The target is an S24 family peptidase from Bilophila wadsworthia, possibly a single domain of it: MKTQQERWDEIVQRMKEKVDEGGRGSVSRLAELLNTERGTVSKYINGQLKGERVPADKILFFEEKLGLAPVLKRIGVHSPAEPVEGDNLPIIPVFSHAGAGSPSEFFSGTPEVTIPVLPQYFLPDIAAIKVTGDSMEPTISKGAYVGVVPLGEDLIEGGIYLVSRPPFGVLVKRVRLGKEGNIILYSDNPRYEPQELPFEGYEDVIIGKVVWVWQLF

The starting design is a 65-residue minibinder: SRRRKIRRNKRAWISEILSFYQSEYEKIIEKNGGEENASESEKRLLKQLEEFIENQKEMLEELEQ

A model of the two together, with the target as the first chain:
């Protein structure tokens, strides 16, 4: 069993590692993560506090924030510190690029296949799309799988999205804000021209957020 | 409004995902003529599908509030 001092020593060591890895501003970011001040973080790193004097609830809080706490299993959610066995991997549906204007139309076709994913890439609302075009090369290759989730309330500058362009089906594009508040859909492949989209009603065209890419090179 | 439409689209998306997991569950049951006849790997998959189905139901309940 680890003593309180031994646990504190591990916390301090992890703080040192984050500062060494983080470079400029790392102490400030660490202080923000730990809900404290930079001066306090410096005191911890410099060994100015004995672990036996640290309140136990603070030790638990720091262990959690620094990734030292045991992973708690909740209602089907996985946050593994260790590898997951292959036959226990969650599965997700894969859909082809059939035409669709809405989420229900997007799923109206039969899923092509299912694929297993590592738990950290599984989200309960996720589906996958097999990419059939080259417009996002070199970032996303033809034949890749992209994991997609429902559209959130905010668009992320430069984020990758699933867009509906009937009758061509669904496409993968980046999004940015244009000069007049319109939305620009653009491709990582420079052979493709950007497209403009009115800000009003974009949720009828931008139907999902790409959250990961799984591909061979 | 935009917020209402996004929420409605999310509900539709999650409903389809729930339907997918329910269909996969039933396929395994029907293929084997019952859960007790499923292989051990299929029984583990059934357990995972039950968890996914419950998660989707909870998400739908939250979105319908």
């Amino acid at each position: 069993m680890k003593t309180q001092q031994e646990r504190w020593d591990e916390i301090v060591q992890r703080m040192k590692e984050k500062v060494d890895e983080g470079g400029r501003g790392s102490v400030s970011r660490l202080a923000e993560l730990l809900n404290t001040e930079r001066g306090t973080v410096s005191k911890y790193i410099n060994g100015q506090l004995k672990g036996e004097r640290v309140p136990a609830d603070k030790i638990l809080f720091f262990e959690e924030k620094l990734g030292l706490a045991p992973v708690l299993k909740r209602i089907g959610v996985h946050s593994p510190a260790e590898p997951v066995e292959g036959d226990n991997l969650p599965i997700i549906p894969v859909f082809s690029h059939a035409g669709a204007g809405s989420p229900s139309e997007f799923f109206s076709g039969t899923p092509e296949v299912t694929i297993p994913v590592l738990p950290q890439y599984f989200l309960p609302d996720i589906a996958a799309i097999k990419v059939t075009g080259d417009s996002m090369e070199p970032t996303i290759s033809k034949g890749a799988y992209v994991g997609v989730v429902p559209l959130g309330e905010d668009l992320i500058e430069g984020g990758i999205y699933l867009v509906s362009r009937p009758p061509f089906g669904v496409l993968v594009k980046r999004v940015r804000l244009g000069k007049e508040g319109n939305i620009i859909l653009y491709s990582d492949n420079p052979r493709y021209e950007p497209q403009e989209l009115p800000f009003e009603g974009y949720e009828d065209v931008i139907i999902g957020k790409v959250v990961w890419v799984w591909q061979l090179f | 409004s935009r917020r209402r439409k996004i929420r409605r689209n999310k509900r539709a998306w999650i409903s389809e995902i729930l339907s997918f997991y329910q269909s996969e569950y039933e396929k395994i049951i029907e293929k084997n003529g019952g859960e007790e006849n499923a292989s051990e790997s299929e029984k583990r998959l059934l357990k995972q599908l039950e968890e996914f189905i419950e998660n989707q139901k909870e998400m739908l309940e939250e979105l319908e509030q």

The binder meets the target with two helices. On the first, Trp13 lies against a hydrophobic patch that includes target Phe107, Val148, Val149 and Pro150, while basic residues near the N-terminus face target Glu153, Glu203 and Asp204. The second helix follows the target loops around Asp87 and Pro124. Every structure and binding outcome described here is a computed prediction, not a measurement.

## Round 1: Asn9 and Asn55

With arginine in place of Asn9 and isoleucine in place of Asn55, predicted binding is far weaker than at the start. Asn9 rested against target Pro103, while Asn55 had no stable partner. The variant cannot be placed reliably, so its contacts offer no explanation.

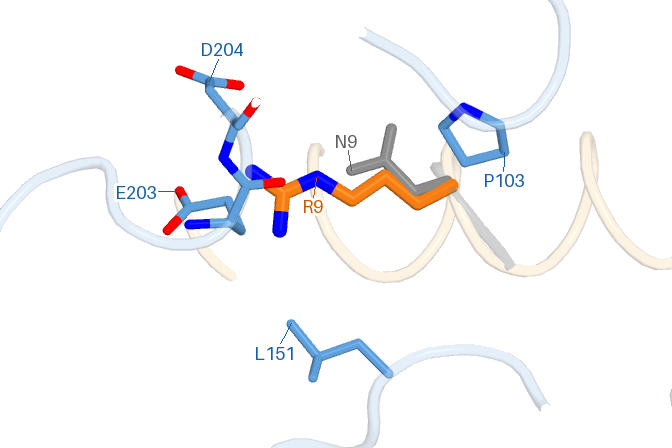
Arginine in place of Asn9, overlaid on the earlier pose near target Pro103, with the old side chain gray, the new one orange and target residues blue. In every panel, a dashed line is a polar contact in that particular model; only those that persist from model to model count as bonds in the text.

## Round 2: Leu45 and Asn55

Arginine in place of Leu45, with isoleucine in place of Asn55, comes out far ahead in the prediction. Arg45 keeps leucine's contact with target Ile91 and adds hydrogen bonds to the backbone of target Asp87 and Leu89, as suits a long side chain with a polar tip. Ile55 finds nonpolar partners in target Met1, Ile75 and Pro124, and binder Arg44 gains a salt bridge to target Glu85.

Either mutation may contribute, and both are carried forward in the best design so far. Since Ile55 is accommodated here, Arg9 was probably the trouble in round 1.

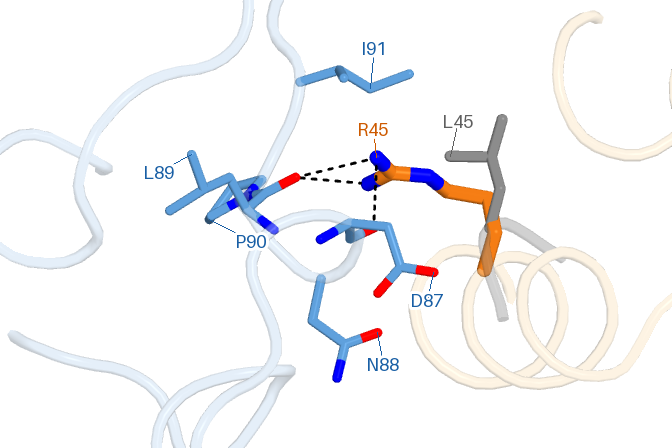
Arginine in place of Leu45, beside target Asp87, Leu89 and Ile91.

## Round 3: Arg2 and Gln56

Computed binding drops sharply with glutamine in place of Arg2 and tryptophan in place of Gln56. Arg2 lay along target Phe199 and Tyr202 and paired with target Glu203, which the neutral glutamine only grazes. Trp56 touches target Asp125 but gives up the hydrogen bond to the target's Pro124 backbone, a plausible cost.

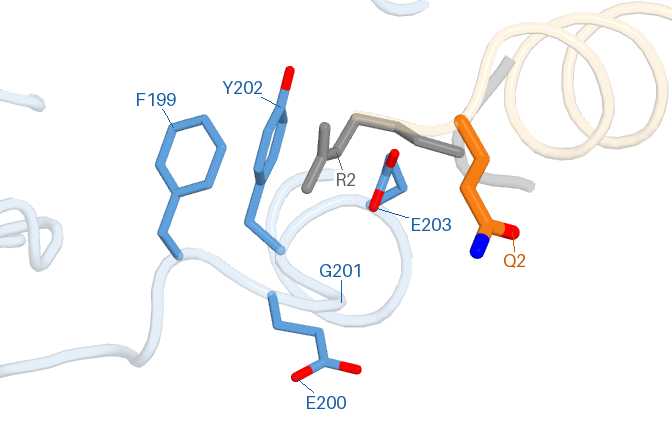
Glutamine in place of Arg2, near target Phe199, Tyr202 and Glu203.

## Round 4: Arg3 and Ile14

Lysine in place of Arg3 and tyrosine in place of Ile14 leave predicted binding about the same. Lys3 still touches target Glu153 but loses the salt bridge, while the larger Tyr14 makes fuller contact with target Asp125. The changes may offset each other or both matter little, and neither is kept.

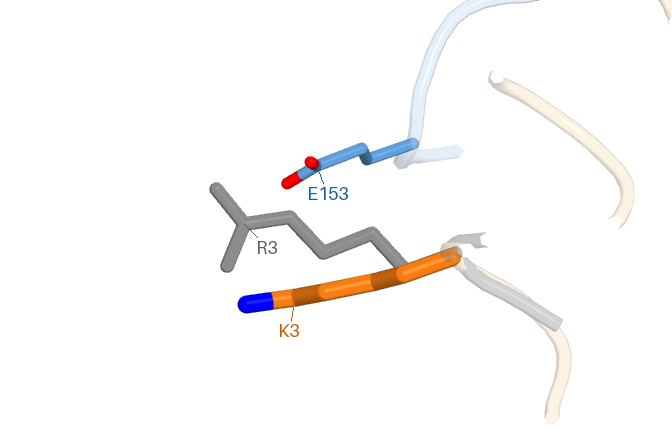
Lysine in place of Arg3, next to target Glu153.

## Round 5: Ser41 and Gln48

The modelled interaction gets weaker with arginine in place of Ser41 and glycine in place of Gln48. Arg41 forms a salt bridge with target Asp87, which serine only brushed. However, glycine loses the hydrogen bond to the target's Asn88 backbone and tends to loosen helices. Binder Arg45 also loses its backbone bonds, and Arg44 its bridge to target Glu85, so one new charge pair seems not to repay a disrupted network.

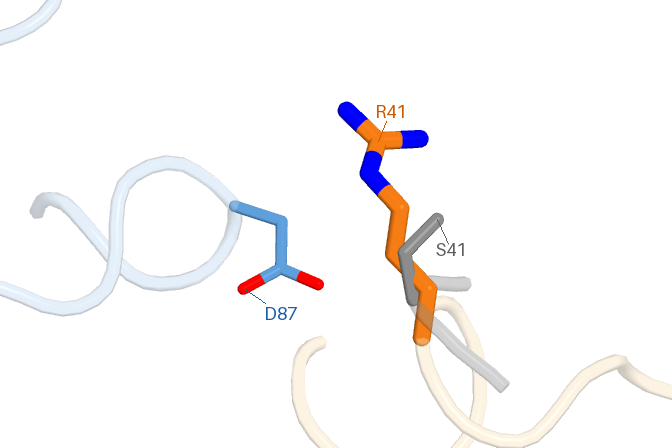
Arginine in place of Ser41, beside target Asp87.

## Round 6: Phe20 and Glu24

Methionine in place of Phe20, with serine in place of Glu24, falls far behind in the prediction. The Phe20 ring sat among target Ile92, Pro93, Pro111 and Thr114, and Glu24 leaned on target Ile91. Reduced packing along this strand could be responsible, but the variant's position is too uncertain to tell.

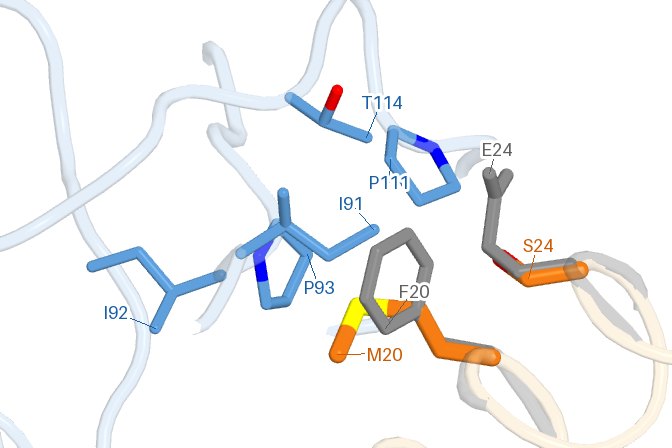
Methionine in place of Phe20 and serine in place of Glu24, overlaid on the earlier pose by target Ile91, Pro93 and Pro111.

## Round 7: Lys10 and Trp13

With phenylalanine in place of Lys10 and isoleucine in place of Trp13, predicted binding is much weaker, and no dependable arrangement emerges. Lys10 lay against target Pro150. Trp13 covered the hydrophobic patch and hydrogen-bonded to the target's Asp125 backbone. Isoleucine has neither that breadth nor a side-chain donor, making it the likelier cause.

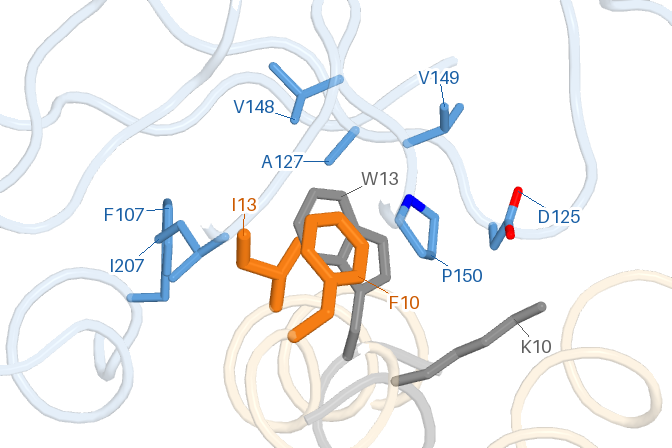
Isoleucine in place of Trp13 and phenylalanine in place of Lys10, near target Phe107, Asp125 and Pro150.

## Round 8: Glu24 and Gln56

Tyrosine in place of Glu24 and valine in place of Gln56 send computed binding far down. Neither new residue holds a contact, so the packing against target Ile91 and the bond to the target's Pro124 backbone both disappear. Losing Gln56 has again accompanied a large decline, though never as the sole mutation.

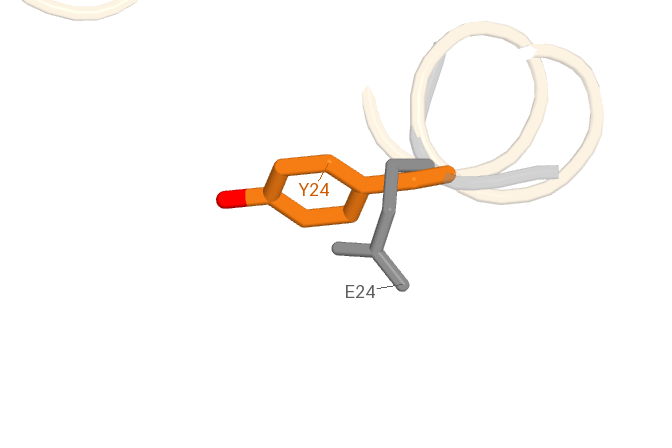
Tyrosine in place of Glu24, with the old binder overlaid on the new pose and no target residue near enough to draw.

## Round 9: Ala12 and Glu16

In the prediction, leucine in place of Ala12 with aspartate in place of Glu16 scores far below the best design so far. Ala12 skimmed target Ser104, and Glu16 lay against target Phe107. The shorter aspartate may bring its charge against that ring with less carbon to cover it, though no trustworthy pose is available to check.

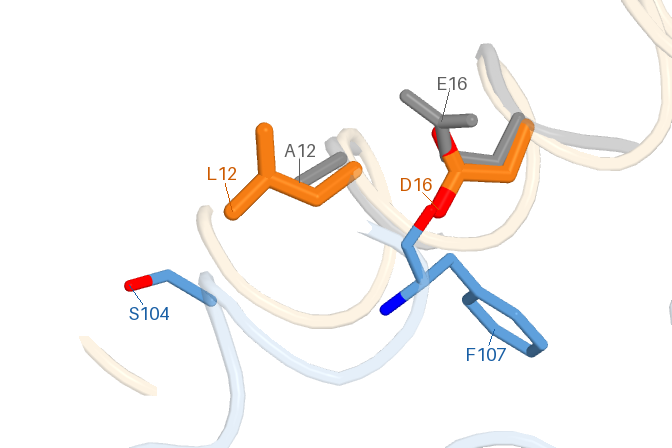
Aspartate in place of Glu16 and leucine in place of Ala12, overlaid on the earlier pose by target Ser104 and Phe107.

## Round 10: Phe20 and Arg44

Predicted binding is far weaker with leucine in place of Phe20 and valine in place of Arg44, and the binder's placement becomes uncertain. Leucine preserves the nonpolar character of position 20. Valine, however, cannot reproduce Arg44's salt bridges to target Glu85 and Asp87 or its hydrogen bond to target Asn88, which may be the larger sacrifice.

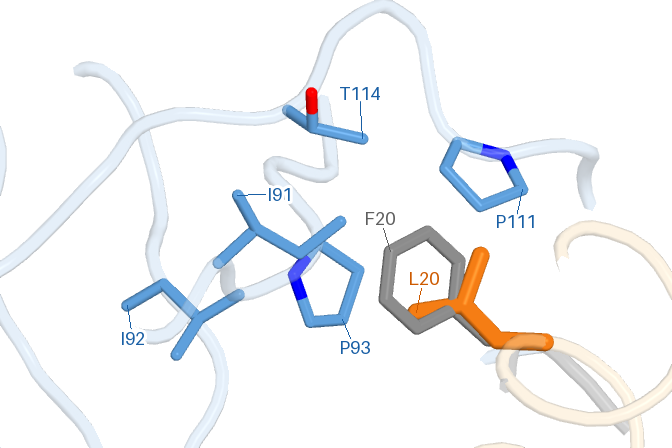
Leucine in place of Phe20, overlaid on the earlier pose among target Ile92, Pro93, Pro111 and Thr114.

## Round 11: Arg2 and Trp13

Methionine in place of Arg2, with valine in place of Trp13, greatly weakens the modelled interaction and leaves no reliable pose. Methionine cannot pair with target Glu203, and valine is much too small to span the patch tryptophan covered. The resemblance to round 7 points toward Trp13.

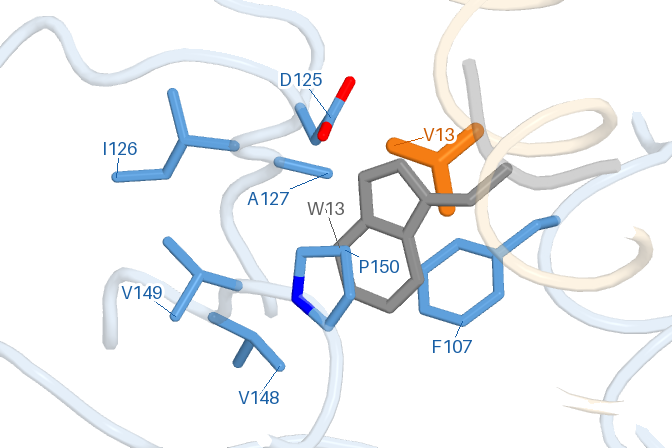
Valine in place of Trp13, facing target Phe107, Val148, Val149 and Pro150.

## Round 12: Arg45 and Glu51

With valine in place of Arg45 and isoleucine in place of Glu51, the design comes out far behind in the prediction. Ile51 settles against target Ile75, which glutamate hardly reached. Val45, though, loses the backbone bonds to target Asp87 and Leu89 and the contact with target Ile91, suggesting that this position needs reach.

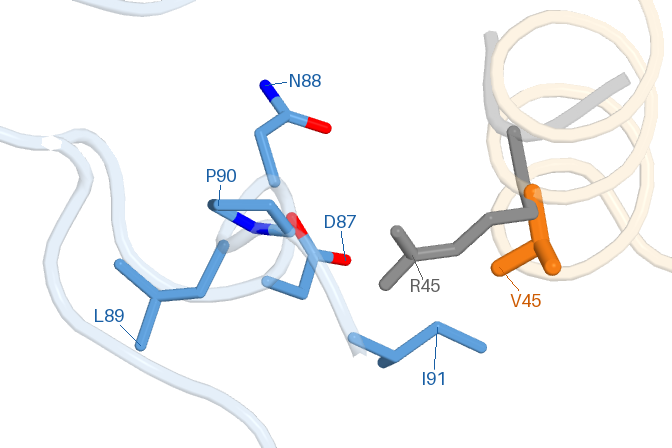
Valine in place of Arg45, near target Asp87, Leu89 and Ile91.

## Round 13: Arg2 and Ile55

Computed binding is essentially unchanged by valine in place of Arg2 and methionine in place of Ile55. Val2 touches target Tyr202 and Glu203 without a salt bridge, and Met55 retains only target Pro124. Arg2's charge thus looks dispensable, shifting suspicion in rounds 3 and 11 toward the accompanying mutations. The best design so far stands.

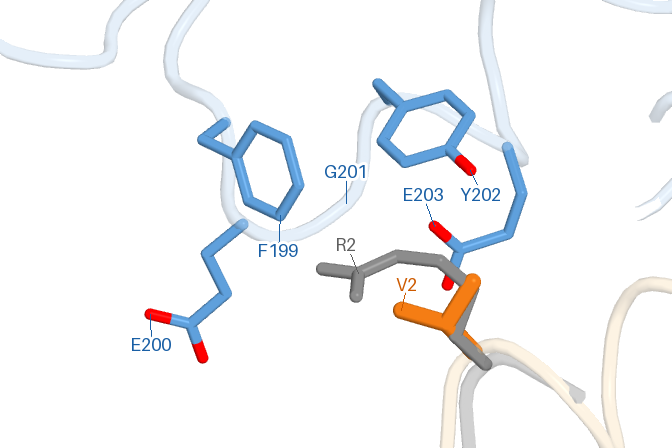
Valine in place of Arg2, beside target Tyr202 and Glu203.

## Round 14: Arg2 and Phe20

Lysine in place of Arg2 and leucine in place of Phe20 make predicted binding much weaker. Lysine keeps the charge that faced target Glu203, and leucine could still offer a nonpolar surface to target Pro93 and Pro111. Yet the variant has no convincing pose, and the old contacts do not explain so large a drop.

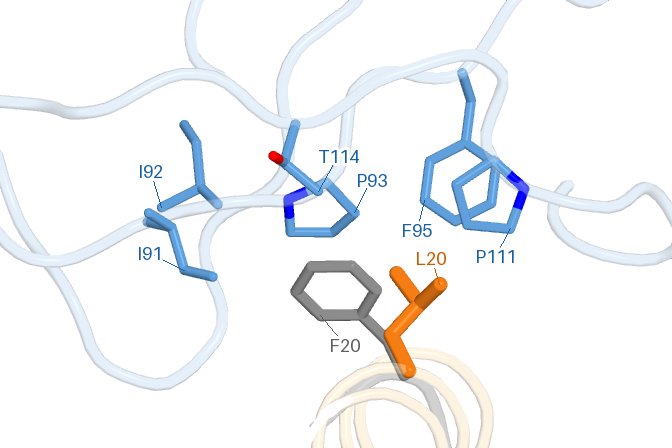
Leucine in place of Phe20, overlaid on the earlier pose near target Pro93, Phe95 and Pro111.

## Round 15: Lys5 and Glu51

Computed binding goes down with tyrosine in place of Lys5 and lysine in place of Glu51. Tyr5 trades salt bridges with target Glu203 and Asp204 for packing and a hydrogen bond to the latter, probably a poorer match for an acidic surface. Lys51 loses glutamate's faint contact with target Arg74 and Ile75, and binder Arg44 lets go of target Glu85 and Asn88.

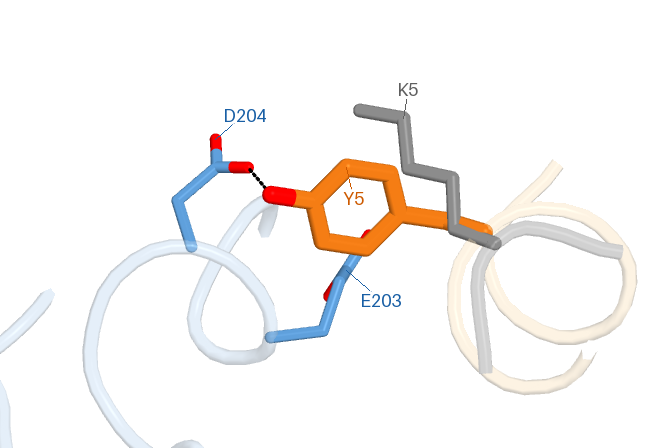
Tyrosine in place of Lys5, against target Glu203 and Asp204.

## Round 16: Phe20 and Tyr21

Leucine in place of both Phe20 and Tyr21 comes out roughly level in the prediction. Leu20 holds target Pro93 and Pro111, exchanging target Ile92 and Thr114 for Phe95. Leu21 loses the hydrogen bond to the target's Ile91 backbone, but binder Trp13 picks up target Phe95 and Leu162, perhaps compensating. Neither mutation is kept, although leucine can evidently serve at position 20 in some settings.

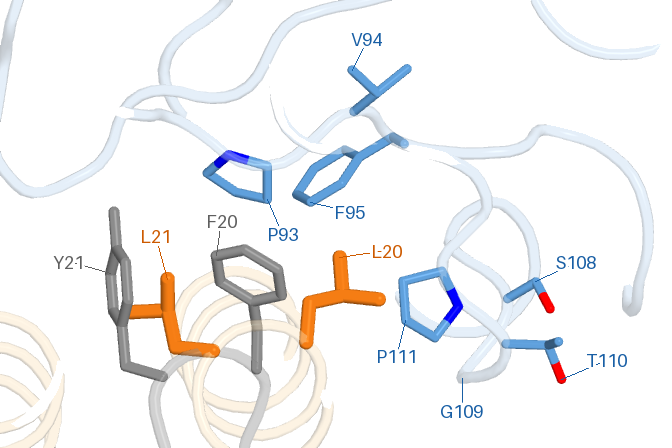
Leucine in place of Phe20 and Tyr21, near target Pro93, Phe95 and Pro111.

## Round 17: Ala12 and Glu16

The modelled interaction gets stronger with methionine in place of both Ala12 and Glu16. Met12 reaches target Phe107, and Met16 extends glutamate's contact with that ring to target Phe95 and Phe106. Binder Asn9 also meets target Phe107. Flexible, nonpolar methionines plausibly fit this aromatic cluster better than the leucine and charged aspartate of round 9. Their separate contributions are unknown, and both are carried forward.

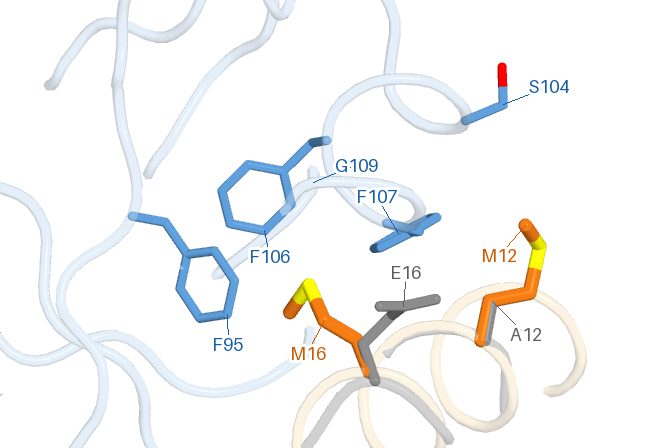
Methionine in place of Glu16 and Ala12 near target Phe95, Phe106 and Phe107, with the old binder overlaid on the new pose.

## Round 18: Lys10 and Ile17

With arginine in place of Lys10 and valine in place of Ile17, predicted binding is weaker than in round 17. Arg10 keeps the contact with target Pro150 and adds a salt bridge to target Asp125. The shorter Val17 loses target Ala127 and only skirts the neighboring loop, so lost packing may outweigh the new charge pair.

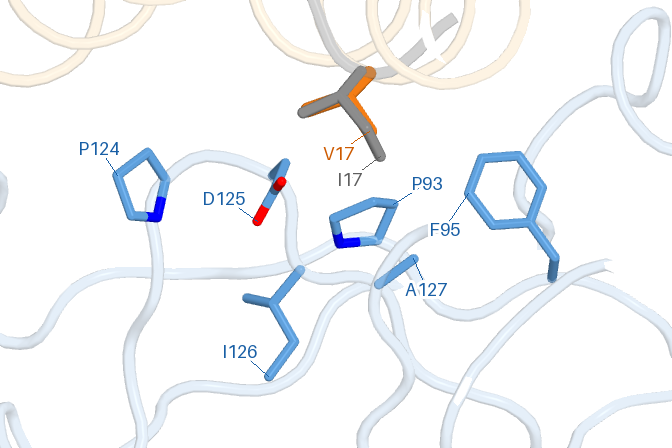
Valine in place of Ile17, near target Pro124, Asp125, Ile126 and Ala127.

## What the predictions favor

The best design overall comes from round 17, carries Met12, Met16, Arg45 and Ile55, and has far stronger predicted binding than the start: SRRRKIRRNKRMWISMILSFYQSEYEKIIEKNGGEENASESEKRRLKQLEEFIEIQKEMLEELEQ

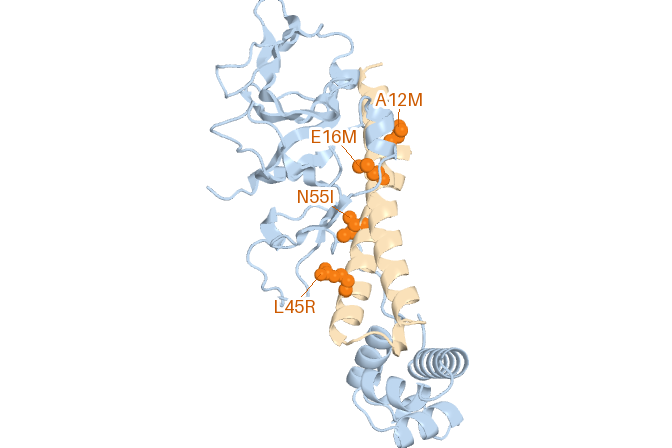
The final complex, with the target pale blue, the binder pale orange and the side chains that differ from the start as orange spheres.

Because mutations came in pairs, each position's preference is an inference. On the first helix, the predictions favor tryptophan at 13 for the hydrophobic patch and the target's Asp125 backbone, with methionines at 12 and 16 against the target's phenylalanines. Isoleucine at 17 and phenylalanine at 20 extend this nonpolar face, and lysine at 5 suits target Glu203 and Asp204.

On the second helix, they favor long hydrogen-bonding side chains: arginines at 44 and 45 and glutamine at 48 for the target loop from Glu85 to Leu89, and glutamine at 56 for the target's Pro124 backbone. Position 55 suits a nonpolar residue such as isoleucine or methionine.

The changes to avoid, by these predictions, are shrinking Trp13, placing arginine at 9, giving up the second helix's hydrogen bonds, and accepting a new salt bridge at the expense of existing packing or backbone bonds.